# Shaping a minibinder against a toxin deaminase

The starting design is an 85-residue helical minibinder. Its target is a nucleic acid/nucleotide deaminase of a polymorphic toxin system from *Stackebrandtia albiflava*.

Target sequence: MGAALTPDEIADYLALLGTRDTKTRGAWIENGQLVEIISGRHDLAYEQAINYWRVGWQHHYPTVRGWQGDLATHAEVKAAIQMGWEGTSNRHRTMVINHAGGPCGGDLGCQDYLDTFIPPGCSLTVYYPGGYRIFGGRER

Starting binder: MKKAKKLLKKAMKELEKALPSDDKYLIQVRKSHNRVMSSDASLFEYQQQFLAAAALLKLRKDKISKKSVKKIEKILKEAEKVLFN

The predicted pose of the binder on its target:
Amino acid sequence: MGAALTPDEIADYLALLGTRDTKTRGAWIENGQLVEIISGRHDLAYEQAINYWRVGWQHHYPTVRGWQGDLATHAEVKAAIQMGWEGTSNRHRTMVINHAGGPCGGDLGCQDYLDTFIPPGCSLTVYYPGGYRIFGGRER
Amino acid sequence: MKKAKKLLKKAMKELEKALPSDDKYLIQVRKSHNRVMSSDASLFEYQQQFLAAAALLKLRKDKISKKSVKKIEKILKEAEKVLFN
Repeated sequence: MGAALTPDEIADYLALLGTRDTKTRGAWIENGQLVEIISGRHDLAYEQAINYWRVGWQHHYPTVRGWQGDLATHAEVKAAIQMGWEGTSNRHRTMVINHAGGPCGGDLGCQDYLDTFIPPGCSLTVYYPGGYRIFGGRER
Repeated sequence: MKKAKKLLKKAMKELEKALPSDDKYLIQVRKSHNRVMSSDASLFEYQQQFLAAAALLKLRKDKISKKSVKKIEKILKEAEKVLFN
């Protein structure tokens, strides 16, 4: 499914996620339903993202030091890892996050690095209270 | 990548022997493994499958005998050399 969500759909999904308190919450949109992406430092997606830094990331970003650790806890990164597990059958996925400013910004946030976790040829659309952003898997 | 494919299959077989068949992380990694092995997978996909298997082992070390852990680690270390050299 590649259709954009309507403003009413986005509002409904964000209401189901609730307001952000200390951590951003995120969820897949599957068949019109939210499937929450569970945050944590000890799940499969987290450990895979950490290992990607150890054996892959620094070849692509040799000047960046010690910056990806926090990214591995983010719902957006976990979603991108899961896209890799599911492969090309669902190349274009949609998620919502309850962070009003969207994917984390600044120098070393998801806005800069989420695409390194998304498989080539795939995209992840991230809706948030202030709008949306589309991330495509890219070559380095 | 025939060598990497064989090593990943061997590692996955050992993980399946060592863990309950209904382990939620095993189920996830097995689905991805089967897709990658049945397709014309890219180097990126084999690398990601290696990372998934390594993550599974890390998370389940306490549920696997030390002998099996050492065996799986040896297989994965060899796969890493092939995939990331």

Every structure and effect described here is computed, not measured.

Binder helix 3 supplies the middle of the interface. Its Leu51, Ala55 and Leu59 lie along the target stretch from His42 to Tyr52, its Lys58 pairs with target Glu47, and its Phe44 rests on target Pro119 and Pro120. Helix 2 covers target Leu44 and the region around Trp85, while helix 4 reaches target Arg54 and Val55. Substitutions are always made in the current lead, initially this binder.

## 1. Phe44 to Tyr, Gln47 to Glu

The prediction for this pair is that binding goes up. Binder Tyr44 keeps both proline contacts. Binder position 47, previously without a stable partner, now hydrogen-bonds to target His60 and forms a salt bridge with target Arg140. The charge pair is a plausible cause, although neither substitution is tested alone. This design becomes the current lead.

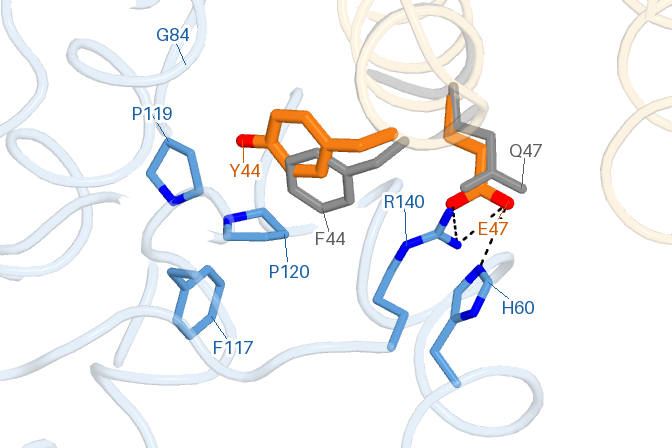
Phe44 to Tyr and Gln47 to Glu near target His60, Pro119, Pro120 and Arg140, with old side chains gray, new ones orange and target residues blue. In every panel, a dashed line is a polar contact in that particular model; the description keeps to bonds found in a majority of the models.

## 2. Arg35 to Glu, Leu51 to Met, Ala52 to Ser, Phe84 to Arg

Next to the current lead, this design is predicted to bind far worse. Binder Ser52 gains hydrogen bonds and Met51 reaches target Val55, but Arg84 gives up packing against target Val55 and Gly56. Binder Glu35 also brings an acid near target Glu86. These costs may outweigh the gains.

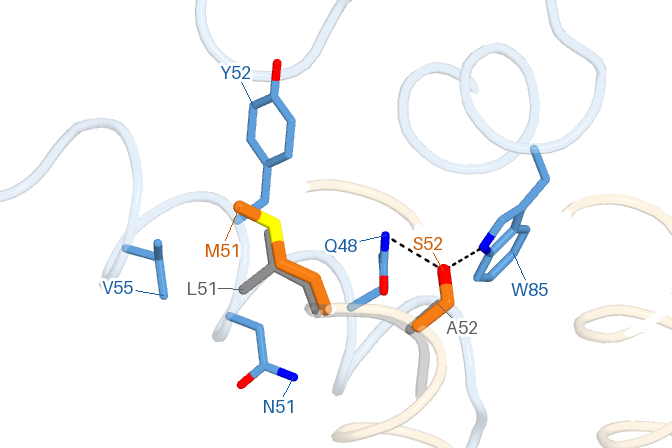
Leu51 to Met and Ala52 to Ser, with target Gln48, Asn51, Tyr52, Val55 and Trp85.

## 3. Lys58 to Ala

The computed change in binding is a decrease. Alanine still touches target Glu47 but cannot form the salt bridge. That attraction apparently matters more than relieving the repulsion between lysine and nearby target Arg54.

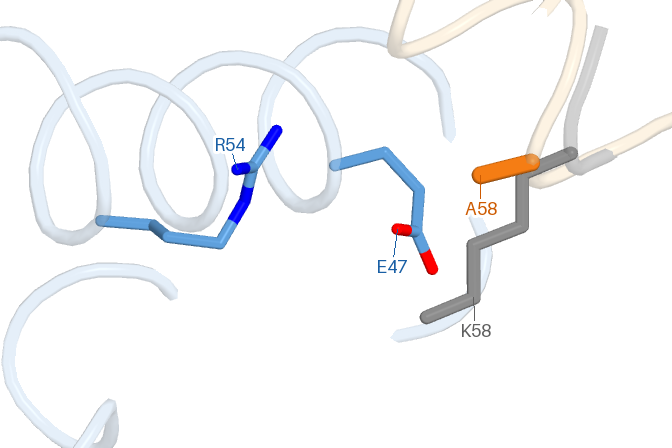
Lys58 to Ala, with target Glu47 and Arg54.

## 4. Ser32 to Lys, Leu56 to Ile

This pair is predicted to reduce binding. Both positions keep their target partners, Trp85 and, marginally, Leu44. However, binder Gln28, Val29 and Arg35 each lose a contact, suggesting that helix 2 sits less snugly.

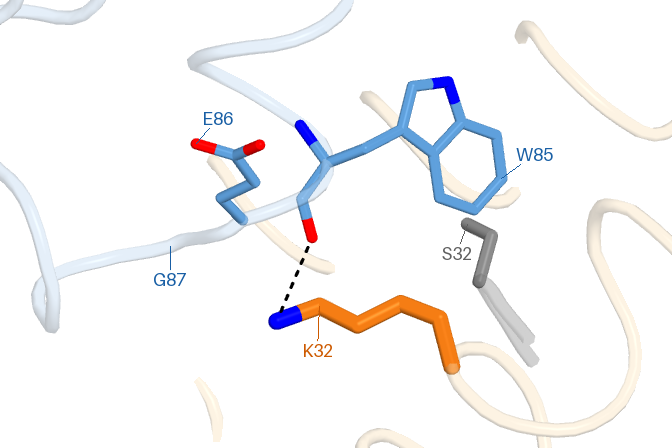
Ser32 to Lys near target Trp85, Glu86 and Gly87, with the old binder overlaid on the new pose.

## 5. Lys58 to Asn, Phe84 to Thr

This binder is expected to bind far more weakly than the current lead. Short, neutral asparagine loses the salt bridge to target Glu47, and threonine touches target His59 without covering Val55 and Gly56. The lost bridge probably contributes, as in design 3.

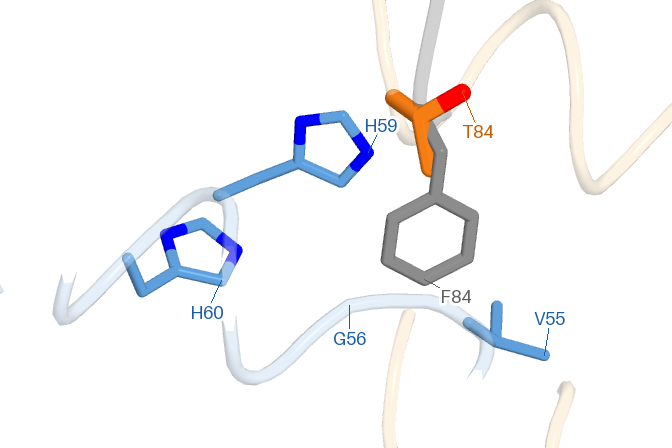
Phe84 to Thr, with target Val55, Gly56 and His59.

## 6. Glu47 to Tyr, Leu59 to Phe

Set against the current lead, predicted binding is far inferior. The binder cannot be placed reliably, so its new contacts are unknown. Tyrosine lacks the charge that paired with target Arg140, and phenylalanine may fit poorly where leucine met target Asp43, Leu44 and Glu47.

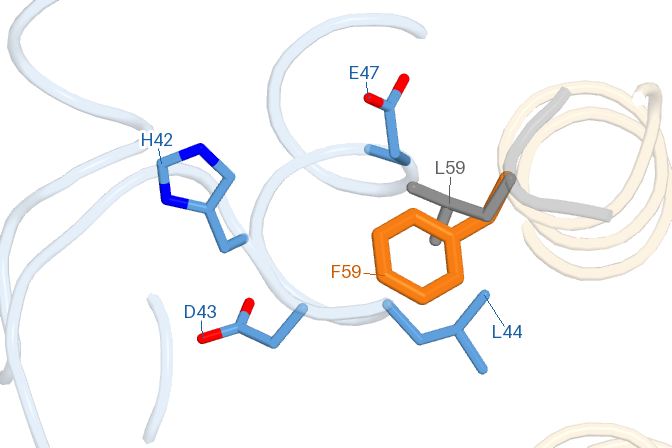
Leu59 to Phe, with target His42, Asp43, Leu44 and Glu47.

## 7. Ala55 to Ile

Here, modelled binding goes sharply down. Isoleucine touches target Glu47 and Gln48 just as alanine does, but binder Tyr25 loses its contacts with target His42 and Asp43, and binder Val29 leaves target Leu44. A bulky, branched side chain at this close approach probably forces the helices to shift.

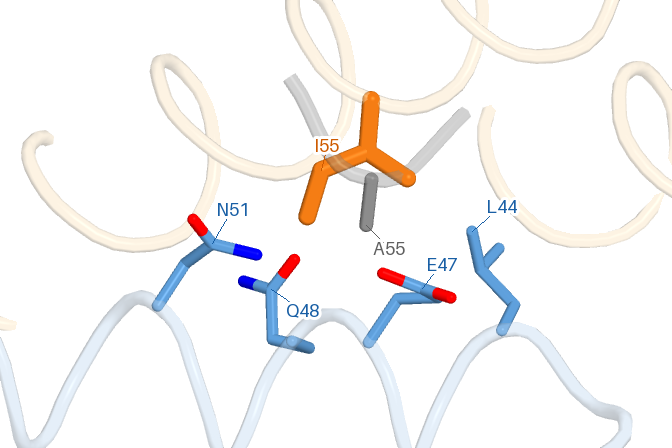
Ala55 to Ile, with target Leu44, Glu47, Gln48 and Asn51.

## 8. Ala52 to Met

Compared with the current lead, this variant is predicted to bind better. Alanine only grazes target Leu44 and Gln48, whereas the long, flexible methionine reaches target Trp85, plausibly filling spare room beside its ring. Binder Arg35 also regains a hydrogen bond to that tryptophan's backbone, and binder Glu80 its salt bridge with target Arg54. Met52 is carried forward.

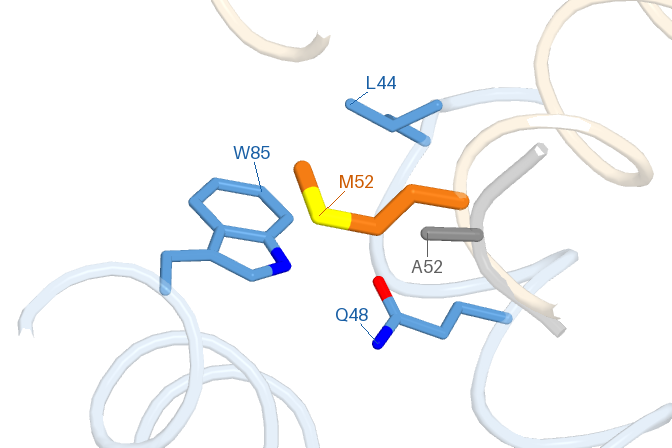
Ala52 to Met, with target Leu44, Gln48 and Trp85.

## 9. Gln28 to Asn, Ala54 to Arg

The computed change in binding is essentially none. The shorter asparagine draws back from target Leu44 and Trp85, while arginine, like alanine, only brushes target Asn51. Both positions may be tolerant, or their effects may cancel. The current lead stays.

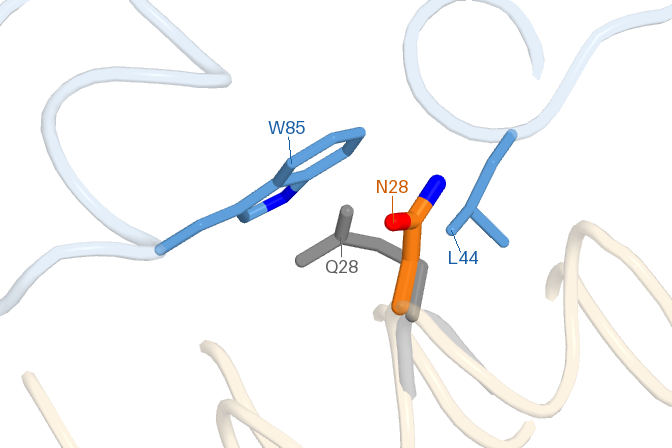
Gln28 to Asn, with target Leu44 and Trp85.

## 10. Arg35 to Met, Leu51 to Phe, Lys58 to Arg, Leu59 to Glu

Together these are predicted to reduce binding greatly. Binder Phe51 touches more of the target and Arg58 retains the salt bridge, but Met35 loses the hydrogen bonds to the target backbone at Gly84 and Trp85. Binder Glu59 also places a negative charge beside target Glu47, a likely penalty.

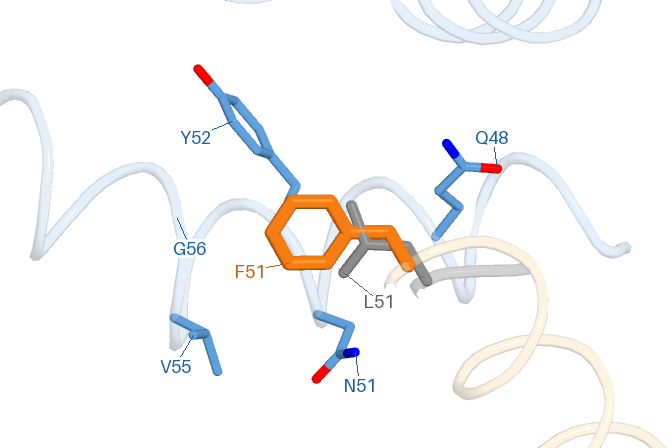
Leu51 to Phe, with target Gln48, Asn51, Tyr52, Val55 and Gly56.

## 11. Ser32 to Leu, Tyr44 to Phe, Glu45 to Leu, Gln48 to Asp

This design is expected to bind much more weakly than the current lead. Binder Leu32 and Phe44 add packing, and Leu45 remains peripheral. Binder Asp48 loses the hydrogen bond to target Gln48, and the bridge to target Arg54 disappears too. An unpaired carboxylate in the interface could be costly, though its effect is not isolated.

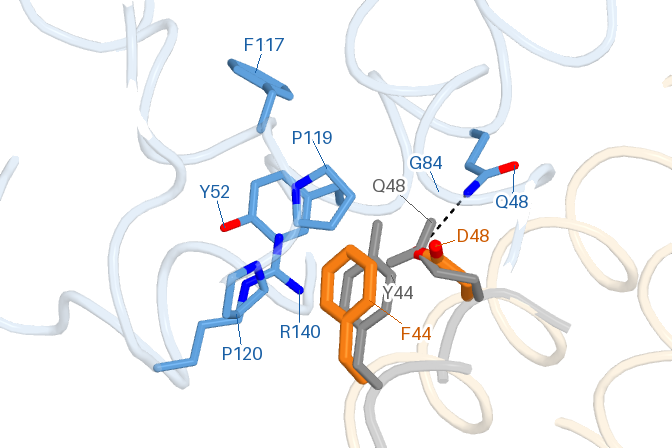
Tyr44 to Phe and Gln48 to Asp, with target Gln48, Gly84, Pro119, Pro120 and Arg140.

## 12. Glu80 to Ile

Against the current lead, modelled binding is inferior. Isoleucine cannot pair with target Arg54 and hardly reaches target Val55. Binder Lys58 now lies close to that arginine, so the glutamate may also help offset neighbouring positive charges.

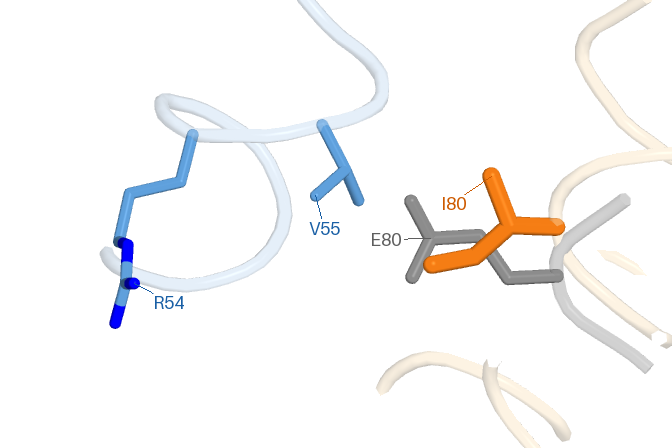
Glu80 to Ile, with target Arg54 and Val55.

## 13. Glu47 to Trp, Lys58 to Arg

The prediction for this pair is that binding falls steeply. Binder Arg58 preserves lysine's contacts. Tryptophan lies against target Tyr52, His60 and Arg140 but forfeits the salt bridge to the last. Added surface seems a poor replacement for that charge pair, although Arg58 may share the blame.

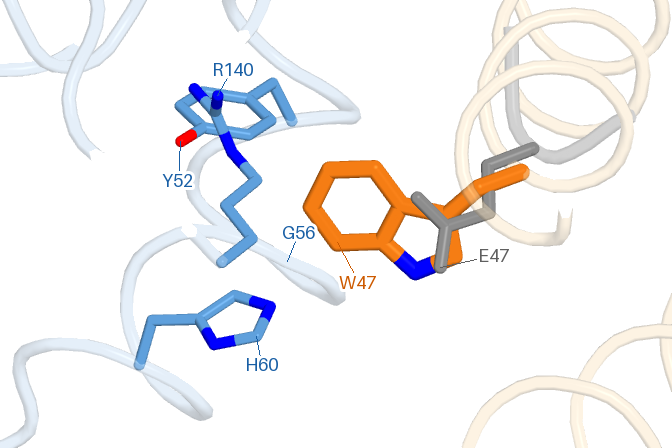
Glu47 to Trp, with target Tyr52, His60 and Arg140.

## 14. Glu47 to Gly, Gln49 to Leu, Met52 to Ile, Lys77 to Glu

Next to the current lead, this variant is predicted to bind worse. Binder Ile52 still reaches target Trp85, and binder positions 49 and 77 make no lasting contact before or after. Glycine is a likely contributor, since it removes the bridge to target Arg140 and generally destabilizes helices.

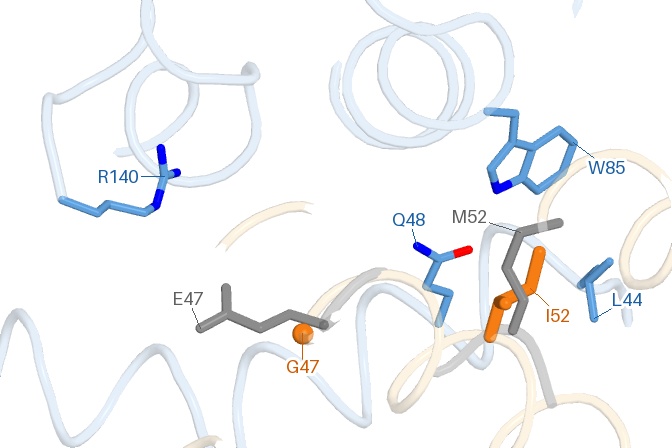
Met52 to Ile and Glu47 to Gly, with target Leu44, Gln48, Trp85 and Arg140.

## 15. Glu45 to Asp, Phe84 to Leu

The computed effect is a decrease in binding. Binder position 45 stays at the fringe. Leucine keeps target Val55 but loses the ring's contacts with target Gly56 and Arg140, and the bridge to target Arg54 goes. A broad aromatic face may suit this patch better.

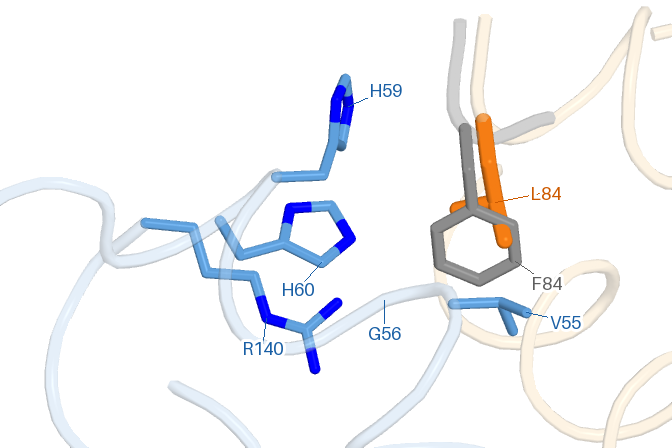
Phe84 to Leu, with target Val55, Gly56, His59 and Arg140.

## 16. Val29 to Ile, Arg35 to Val, Met52 to Glu, Lys58 to Glu

This set is predicted to reduce binding severely. Binder Ile29 loosens from target Leu44, and binder Val35 loses arginine's hydrogen bonds. Binder Glu52 puts a charge against target Trp85, while Glu58 faces target Glu47 with a like charge. Any of these could contribute.

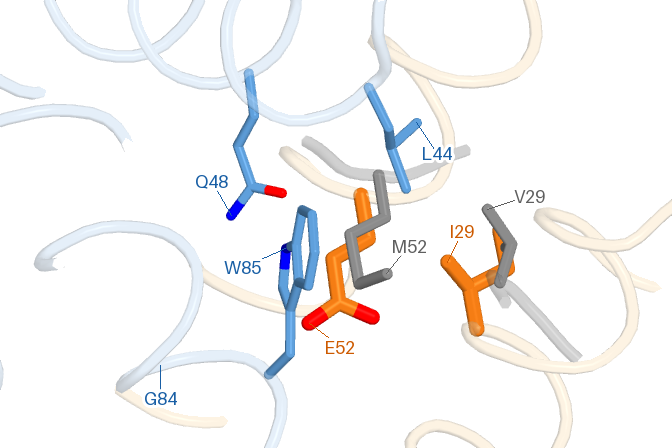
Met52 to Glu and Val29 to Ile, with target Leu44, Gln48 and Trp85.

## 17. Tyr25 to Phe, Gln48 to Asn, Ala55 to Ser, Val69 to Ala

This binder is expected to bind more strongly than the current lead. Binder Asn48 keeps the hydrogen bond to target Gln48 and adds one to the target backbone at Gly84. Binder Ser55 stays small while hydrogen-bonding to target Asn51 and the backbone of target Gln48. Binder Phe25 packs as tyrosine does, and Ala69 has no stable target partner. The added hydrogen bonds plausibly explain the gain, but no single substitution can be credited. All four are carried forward.

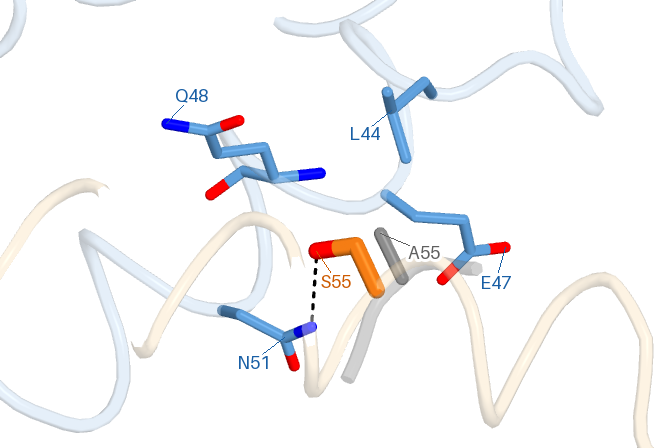
Ala55 to Ser, with target Glu47, Gln48 and Asn51.

## 18. Leu51 to Tyr, Glu80 to Ser

Set beside the current lead, predicted binding is far inferior. Tyrosine extends to target Val55, but serine abandons both that residue and target Arg54. Binder Phe84 also loses target Gly56 and Arg140. The missing bridge echoes design 12, and the larger ring may additionally displace helix 4.

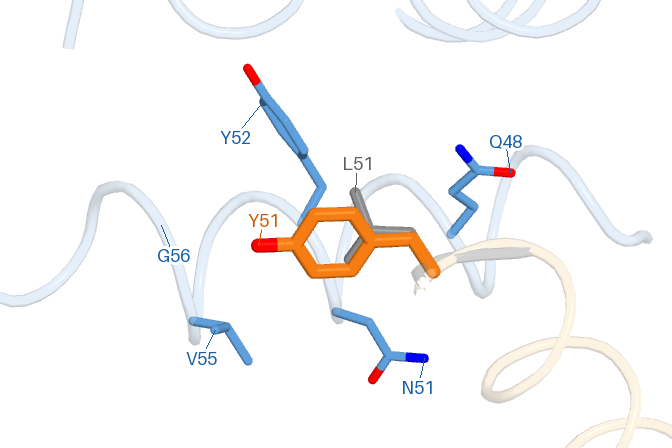
Leu51 to Tyr, with target Gln48, Asn51, Tyr52 and Val55.

## What this target wants from a binder

Design 17 is the best overall, with a confidently modelled interface and far better predicted binding than the start. It carries Tyr25 to Phe, Phe44 to Tyr, Gln47 to Glu, Gln48 to Asn, Ala52 to Met, Ala55 to Ser and Val69 to Ala.

Final binder: MKKAKKLLKKAMKELEKALPSDDKFLIQVRKSHNRVMSSDASLYEYENQFLMAASLLKLRKDKISKKSAKKIEKILKEAEKVLFN

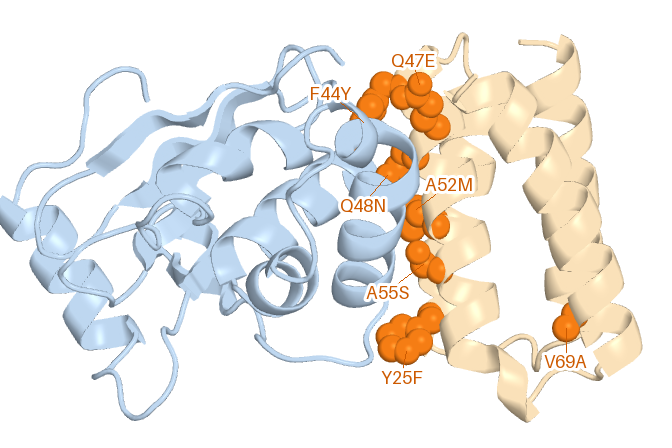
The final complex, with the target pale blue, the binder pale orange and side chains changed from the start as orange spheres.

The predictions favor complementary charges: binder Lys58 against target Glu47, binder Glu80 against target Arg54, and binder Glu47 against target Arg140. Single substitutions support the first two, while the third rests on combined changes.

They also favor nonpolar side chains matched to the available room, most clearly binder Met52 against target Trp85. Binder Leu51 and Leu59 line the target helix, and binder rings at 25, 44 and 84 cover target Leu44, the proline pair and Val55, respectively. The favored polar contacts come from binder Arg35, a neutral amide at 48 and a small serine at 55.

The predictions argue against branched bulk at binder position 55 and against breaking the salt bridges. Less directly, they disfavor acids at binder positions 35, 48, 52, 58 and 59, aromatic rings at 51, and loss of the ring at 84.